Biochemist: The target is sulfurtransferase TusB from Vibrio: MLHIIKTVSALEDAFALYSEQDAALLIEDAVYAANPQHKAFSHVKHATVFALESDIQARGMANRISPSVTVVDYVGFVELTAKHDKSLTWD

The starting antibody Fv, numbered sequentially along its heavy (H:) and light (L:) chains, is: VH: QVQLVQSGSELKKPGASVKVSCKASGYVSTTDYTHWVRQAPGQGLEWMGWIIMSEQEPTYADDFKGRFVFSLDTSVSTAYLQISSLKAEDTAVYYCARSHIDSDLFPYWGQGTLVTVSS VL: DIVMTQSPLSLPVTPGEPASISCKSSQSLYDDDLGLNELAWYLQKPGQSPQLLIYWASFQLSGVPDRFSGSGSGTDFTLKISRVEAEDVGVYYCKQTLSGGAFGQGTKLEIK

Folding the sequences together gives this model.
């Protein structure tokens, strides 16, 4: 299952349903959780995590993203959603 | 999440040229950096420089300005290292590595390409 | 140019014992803007490509065992392995990430 997470505040609820075969895609303000200095990074640290490049760049986050997080552009976003049978969006 | 597959080993004579390829697959981005790292036999790692995928502009470490040329073919997600006027001291394993976005951290590495320069 | 100096260069260990590797930089690696130290640790196992273990001095890459930890600030950094296992053999490199980047010379960890 793919969890598409739009806000930092939604991370706790999304990860309550997260299982080890799932993936998380951080978009919009949720990309702040890809910074290991951010409190919310604890939710994503051991998961399979992607973050949308355009949202990272829009927030000046380029040099703060953990290398554990896979950064994807729009093409990668489409590929990621196509690879999973189900997705849930959290905001 | 990103896989890097490099071209096979090369056996070359002094004065020849070689072109090593590094094909990226998986979740690739135009803001990724491709780095090249050299390891001579029994030696440590030497950073050679980078090329920015979106701008195709190389930056070379001082010791690698001249005979070493980085290039890209973004249509096939492939980076290239070309070495001209090969010398015996160019014998090494050449690695490509990738960083996401504006980062000097290398979570993704190719398998390495052995280039042997021998008369 | 930032010079990275590792010690020891060779580190024989008994399985189950701790190991510690030092890395010193010729300039401070602390980035005031980011509030972090621009230092990474890599392991190259025999016959393999290097792999990232620790970034920004003390953060573990996802999937790296908890027995690996990084510490230090400014110019002095340490990689610790709390309990060495046979799979930990290889050459450990520190690398500065502040401005394009020099590696240290490497520390070869071997089982006695």
């Amino acid at each position: 299952m793919l969890h598409i997470i739009k806000t930092v505040s939604a991370l706790e609820d999304a990860f309550a349903l997260y299982s080890e075969q799932d993936a998380a895609l951080l978009i919009e303000d949720a990309v702040y959780a890809a910074n290991p200095q951010h409190k919310a990074f604890s939710h994503v640290k051991h998961a399979t995590v992607f973050a949308l490049e355009s949202d990272i760049q829009a927030r000046g986050m380029a040099n703060r993203i953990s290398p554990s997080v896979t950064v994807v552009d729009y093409v990668g976003f489409v590929e990621l959603t196509a690879k999973h049978d189900k997705s849930l969006t959290w905001d | 999440q990103v896989q890097l597959v490099q071209s096979g080993s090369e056996l070359k004579k002094p004065g020849a040229s070689v072109k090593v390829s590094c094909k990226a697959s998986g979740y690739v981005s135009t803001t990724d950096y491709t780095h090249w790292v050299r390891q001579a036999p029994g030696q440590g790692l030497e950073w050679m420089g980078w090329i920015i995928m979106s701008e195709q502009e190389p930056t070379y470490a001082d010791d690698f300005k001249g005979r070493f040329v980085f290039s890209l073919d973004t249509s096939v997600s492939t980076a290239y290292l070309q070495i001209s006027s090969l010398k015996a001291e160019d014998t090494a394993v050449y690695y490509c590595a990738r960083s996401h976005i504006d980062s000097d951290l290398f979570p993704y590495w190719g398998q390495g390409t052995l280039v042997t320069v021998s008369s | 140019d930032i010079v990275m100096t590792q010690s020891p260069l060779s580190l024989p260990v008994t399985p189950g014992e701790p190991a510690s590797i030092s890395c010193k930089s010729s300039q401070s690696l602390y980035d005031d803007d980011l509030g972090l130290n621009e230092l990474a640790w890599y392991l190259q196992k025999p016959g393999q490509s290097p792999q990232l273990l620790i970034y920004w001095a003390s953060f573990q890459l996802s999937g790296v065992p908890d027995r690996f930890s990084g510490s230090g600030s400014g110019t002095d950094f340490t990689l610790k392995i709390s309990r060495v296992e046979a799979e930990d053999v290889g050459v450990y490199y520190c690398k500065q990430t502040l401005s394009g980047g020099a590696f240290g010379q490497g520390t070869k960890l071997e089982i006695k």

Structural biologist: All the structures and binding effects here are computed, and none is measured.

Biochemist: What does H:Thr30Asn/L:Leu61Ile do?

Structural biologist: H:Thr30 grazes target Asp73, and L:Leu61 rests on target Pro67 and Ser68. The candidate is level with the start by the score. Asparagine finds no lasting contact, while isoleucine keeps leucine's partners, so the start remains the running best.

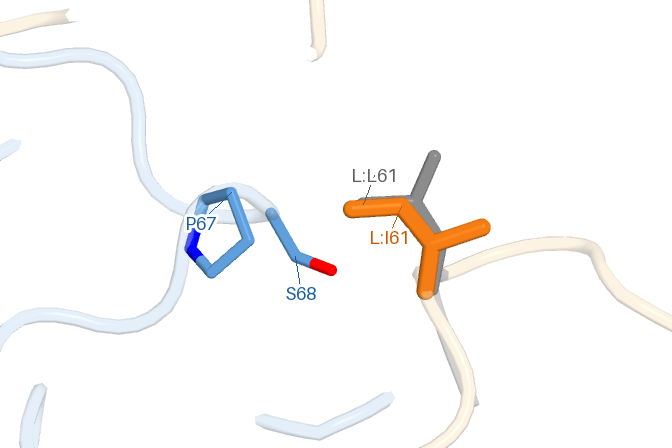
L:Leu61Ile beside target Pro67 and Ser68, with old side chains gray, new ones orange and target residues blue. The close-ups each come from a single predicted structure, whose polar contacts are dashed; the description keeps to bonds found in a majority of the models.

Biochemist: And H:Pro107Ala/L:Leu61Ile?

Structural biologist: Both original residues lie against target Pro67. This is a poorer predicted binder. Alanine hardly reaches Pro67, and H:His100 loses target Thr70. Since the isoleucine was tolerated before, the missing proline ring is the likelier cause.

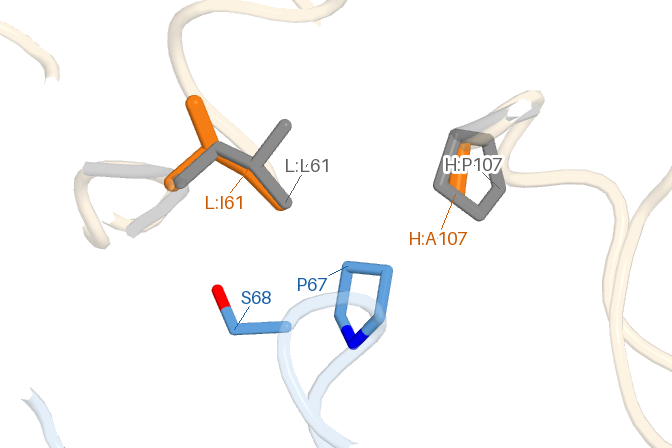
H:Pro107Ala and L:Leu61Ile with target Pro67 and Ser68.

Biochemist: What about H:His100Gln/L:Leu61Phe?

Structural biologist: H:His100, in CDR-H3, touches target Thr70 and Val71, and L:Leu61 covers Pro67 and Ser68. The modelled interface improves, making this the running best. Glutamine hydrogen-bonds to the backbone of target Val69 and Val71, and phenylalanine keeps leucine's partners. H:Ile101 and L:Trp56 also reach target Ile65, and L:Ser62 gains a hydrogen bond to Ser68. A flexible amide plausibly suits the exposed backbone, though either mutation could be responsible.

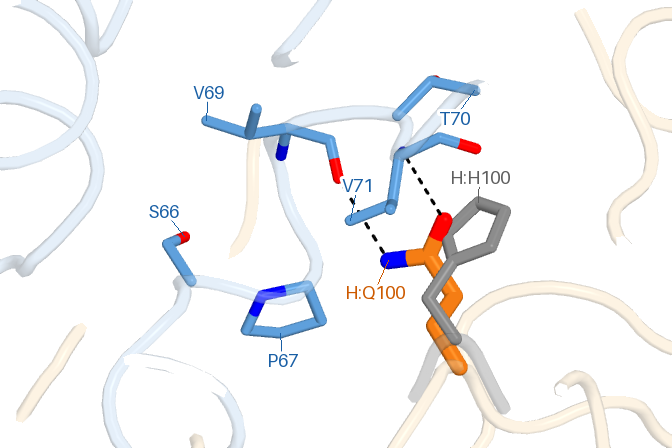
H:His100Gln near target Pro67, Val69, Thr70 and Val71.

Biochemist: How does L:Tyr55Trp/L:Phe59Tyr fare?

Structural biologist: The framework residue L:Tyr55 contacts target Pro36, Ser66 and Pro67 and hydrogen-bonds to Ser66; L:Phe59 touches Pro36. The candidate is far inferior by the score. Both new rings keep their packing, but the Ser66 bond disappears, as do binder hydrogen bonds to target Gln37 and Ser68. A new salt bridge from L:Asp33 to target Arg64 does not compensate. Tryptophan's bulk and missing hydroxyl may be the trouble.

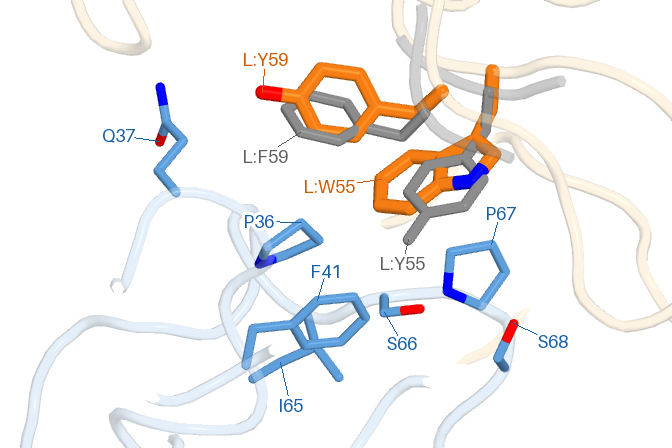
L:Tyr55Trp and L:Phe59Tyr around target Pro36, Ser66 and Pro67.

Biochemist: What happens with H:Ser29Arg/H:Asp102Tyr?

Structural biologist: H:Ser29 hydrogen-bonds to target Glu53, and H:Asp102 sits against target Ala62 and Asn63. Predicted binding hardly moves, so the running best stands. Arginine forms a salt bridge with Glu53 and bonds to the backbone of target Val71, while tyrosine keeps only Ala62. Gains and losses may cancel, or the salt bridge may barely repay the cost of shedding water.

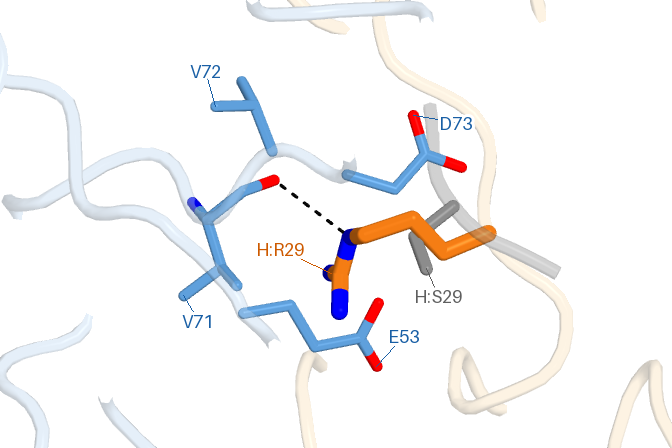
H:Ser29Arg with target Glu53, Val71, Val72 and Asp73.

Biochemist: And H:Thr31Lys/L:Leu36Lys?

Structural biologist: H:Thr31 touches and hydrogen-bonds to target Glu53, while L:Leu36 brushes target Gln37. This is expected to be a weaker binder. H:Lys31 lies against Glu53 without a hydrogen bond or salt bridge, and L:Lys36 bonds to the backbone of target Asn63. CDR-H3 also loses contact with Asn63 and Ile65. A short hydroxyl may fit Glu53 better than a long cation, but the two effects are not separated.

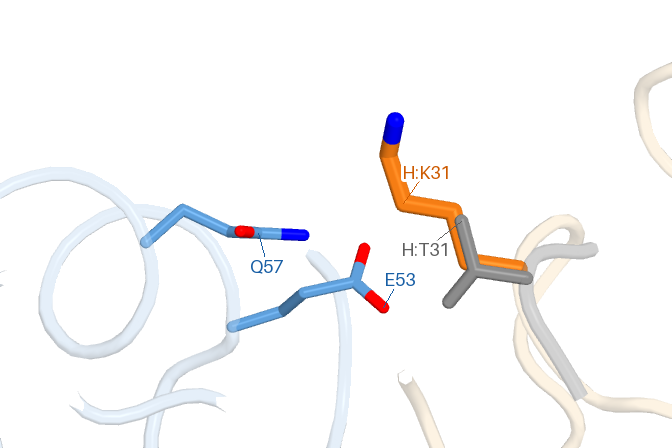
H:Thr31Lys near target Glu53 and Gln57.

Biochemist: What comes of H:Val28Thr/H:Ile101Gly?

Structural biologist: H:Val28 skims target Asp73, whereas H:Ile101 nestles among target Glu53, Ala62, Ile65 and Val71. The candidate is comparable by the score and is not kept. Threonine stays peripheral, glycine holds no stable contact, and H:Asp102 loses its packing too. The contacts do not explain why this costs so little.

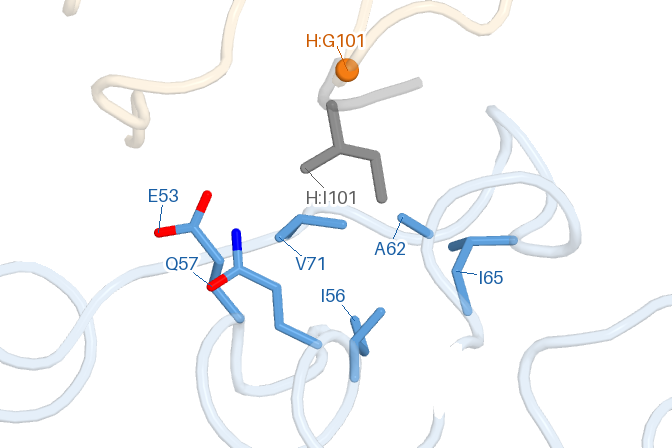
H:Ile101Gly amid target Glu53, Ile56, Ala62, Ile65 and Val71.

Biochemist: How about L:Leu34Thr/L:Trp56Asp?

Structural biologist: L:Leu34 touches target Asn63 and Arg64, and its backbone bonds to Gln37. L:Trp56 spans target Pro36, Asn63, Arg64 and Ile65. The modelled interface deteriorates. Threonine retains only Asn63, aspartate makes no lasting contact, and the backbone bonds from L:Leu34 and L:Gly35 to Gln37 vanish. This loop surface probably favors broad nonpolar cover over small polar groups.

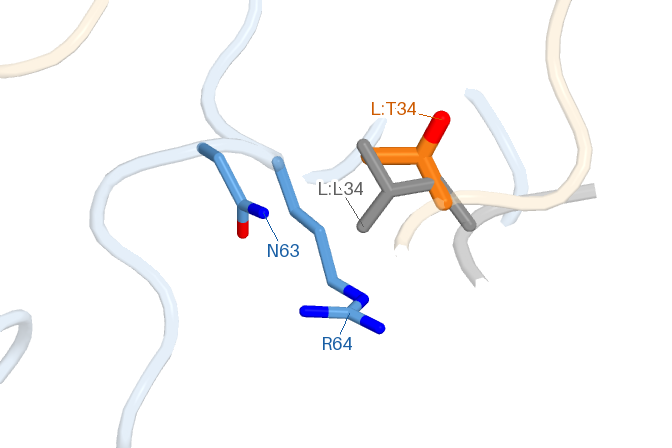
L:Leu34Thr beside target Asn63 and Arg64.

Biochemist: What does H:Leu105Phe/L:Tyr55Leu give?

Structural biologist: Both original residues meet target Pro67, with the tyrosine also engaging Pro36 and Ser66. It is a much poorer predicted binder. Both replacements touch only Pro67, so the Ser66 hydrogen bond is gone, and bonds to target Gln37 and Thr70 fail elsewhere. The tyrosine may help seat the whole interface.

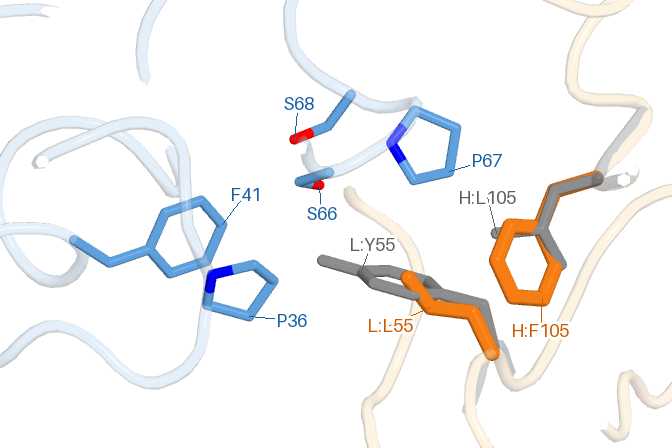
H:Leu105Phe and L:Tyr55Leu near target Pro36, Ser66 and Pro67.

Biochemist: And H:Ser103Asn/L:Tyr55Arg?

Structural biologist: H:Ser103 only grazes target Ala62, while L:Tyr55 has its Pro36, Ser66 and Pro67 contacts. The candidate is greatly inferior by the score. No reliable binding arrangement emerges, so its contacts are unknown. A flexible, charged arginine is probably a poor substitute for a ring between prolines.

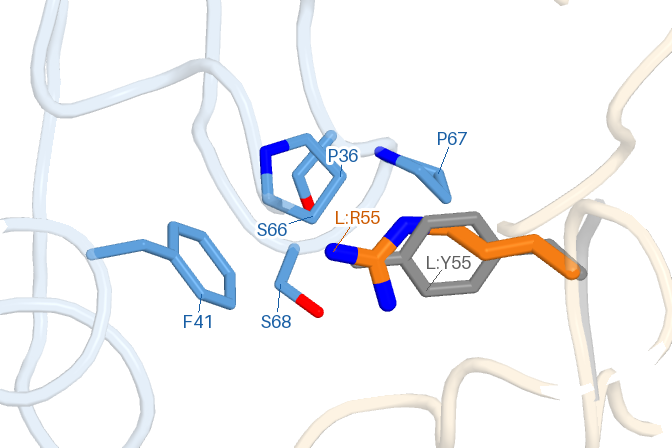
L:Tyr55Arg, overlaid on the earlier design's pose, near target Pro36, Ser66 and Pro67.

Biochemist: What about H:Val28Phe/H:Tyr108Gly?

Structural biologist: H:Val28 is at the fringe by target Asp73, and H:Tyr108 hydrogen-bonds to target Thr70. Expected binding is about the same, and the running best holds. Phenylalanine merely brushes target Val71, Val72 and Asp73, and glycine gives up the Thr70 bond, which therefore seems dispensable.

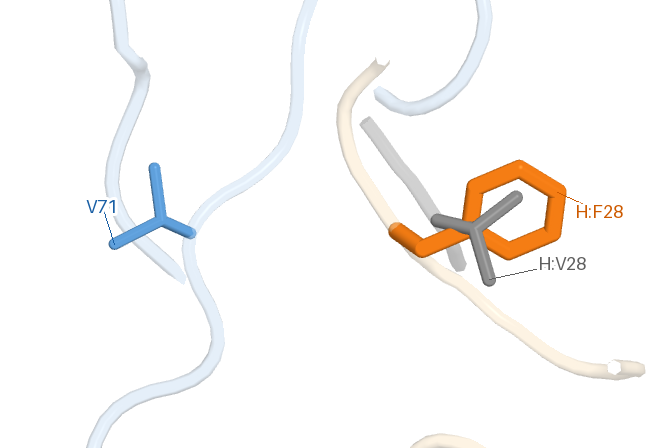
H:Val28Phe beside target Val71.

Biochemist: How does H:Ser29Thr/H:Ile101Leu compare?

Structural biologist: H:Ser29 bonds to target Glu53, and H:Ile101 contacts Glu53, Ala62, Ile65 and Val71. This is expected to be a stronger binder and becomes the running best. Threonine trades the hydrogen bond for packing on target Val72 and Asp73. Leucine keeps isoleucine's partners and adds target Ile56, while H:Gln1 settles on target Phe50 and Thr70. Closer nonpolar fit is a plausible reason, though neither mutation is tested alone.

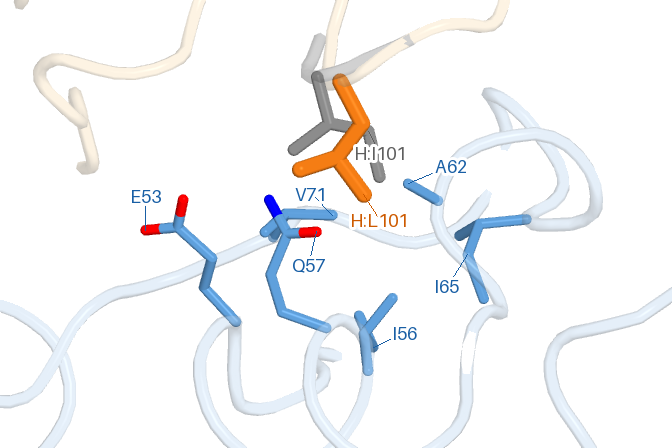
H:Ile101Leu amid target Glu53, Ile56, Ala62, Ile65 and Val71.

Biochemist: What happens with L:Tyr55Leu/L:Phe61Tyr?

Structural biologist: L:Tyr55 engages target Pro36, Ser66 and Pro67, and L:Phe61 covers Pro67 and Ser68. The modelled interface deteriorates sharply. L:Tyr61 preserves its predecessor's contacts, but leucine again keeps only Pro67. Every replacement of L:Tyr55 accompanies a large drop, whatever the other mutation, which points to that residue.

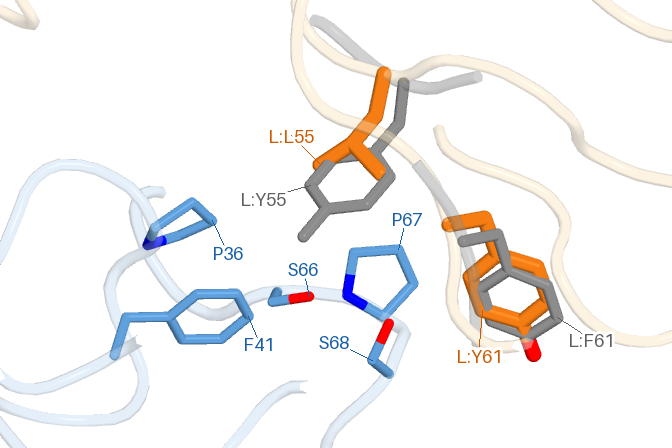
L:Tyr55Leu and L:Phe61Tyr near target Pro36, Ser66, Pro67 and Ser68.

Biochemist: And H:Thr31Ser/L:Leu36Ile?

Structural biologist: H:Thr31 bonds to and rests on target Glu53; L:Leu36 scarcely meets Gln37. The candidate ties by the score and is set aside. Serine keeps the hydrogen bond without the packing, and isoleucine leans on Gln37. The hydroxyl seems to matter more than threonine's methyl.

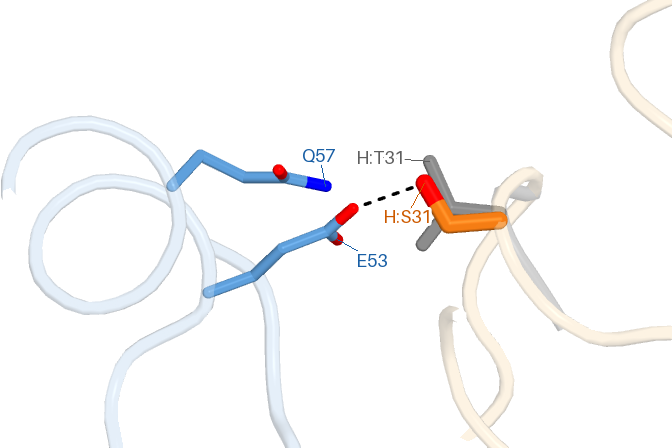
H:Thr31Ser near target Glu53 and Gln57.

Biochemist: What does H:Met53Val/L:Phe59Tyr do?

Structural biologist: H:Met53 has no persistent target contact, and L:Phe59 touches target Pro36. Predicted binding is essentially unchanged, so neither is kept. Valine also stays clear, and tyrosine still meets Pro36. That tolerance suggests L:Tyr55Trp drove the earlier drop involving L:Phe59Tyr.

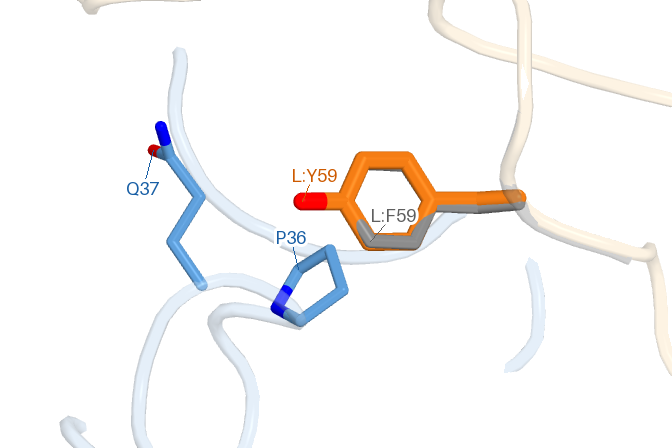
L:Phe59Tyr beside target Pro36 and Gln37.

Biochemist: How about H:Asp102Gly/H:Leu105Phe?

Structural biologist: H:Asp102 touches target Ala62 and Asn63, with a backbone-to-backbone bond to Ala62, and H:Leu105 lies on Pro67. The result is a similar predicted binder, leaving the running best in place. Glycine barely reaches either partner, while phenylalanine keeps Pro67. The aspartate seems optional, and the tolerated phenylalanine further implicates L:Tyr55Leu in their earlier pairing.

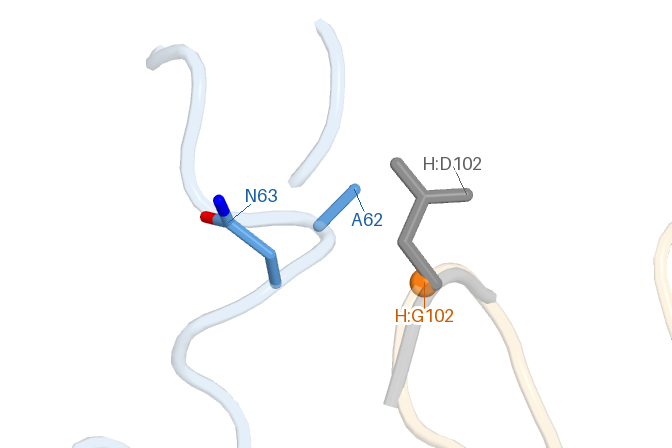
H:Asp102Gly near target Ala62 and Asn63.

Biochemist: Which design comes out best overall?

Structural biologist: The one carrying H:Ser29Thr/H:His100Gln/H:Ile101Leu/L:Leu61Phe, which is superior to the start by the score and has a confidently modelled interface: VH: QVQLVQSGSELKKPGASVKVSCKASGYVTTTDYTHWVRQAPGQGLEWMGWIIMSEQEPTYADDFKGRFVFSLDTSVSTAYLQISSLKAEDTAVYYCARSQLDSDLFPYWGQGTLVTVSS VL: DIVMTQSPLSLPVTPGEPASISCKSSQSLYDDDLGLNELAWYLQKPGQSPQLLIYWASFQFSGVPDRFSGSGSGTDFTLKISRVEAEDVGVYYCKQTLSGGAFGQGTKLEIK

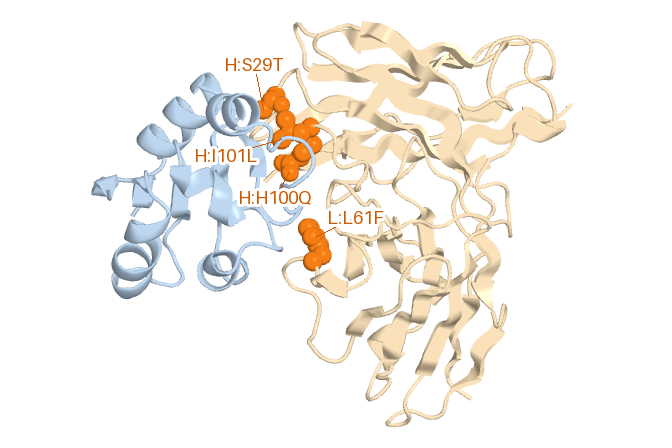
The final complex, with the target pale blue, the binder pale orange and side chains differing from the start as orange spheres.

Biochemist: So what does this target want from a binder?

Structural biologist: The predictions most clearly favor L:Tyr55, with its ring against target Pro36 and Pro67 and its hydroxyl available to Ser66. Around it, they favor H:Pro107 and a nonpolar residue such as L:Phe61 on Pro67, with L:Leu34 and L:Trp56 covering target Asn63 and Arg64.

On the heavy chain, they favor the H:Gln100 amide against the backbone of target Val69 and Val71, and a small hydroxyl at H:31 for Glu53. H:Leu101 reaching target Ile56 is favored together with H:Thr29 on Val72, although glycine at H:101 is tolerated. These preferences all come from paired mutations, so individual credit is uncertain.

H:28, H:30, H:53, H:102 and H:108 look permissive. The predictions argue against replacing L:Tyr55, shrinking H:Pro107, putting small polar residues at both L:34 and L:56, or introducing lysines at both H:31 and L:36.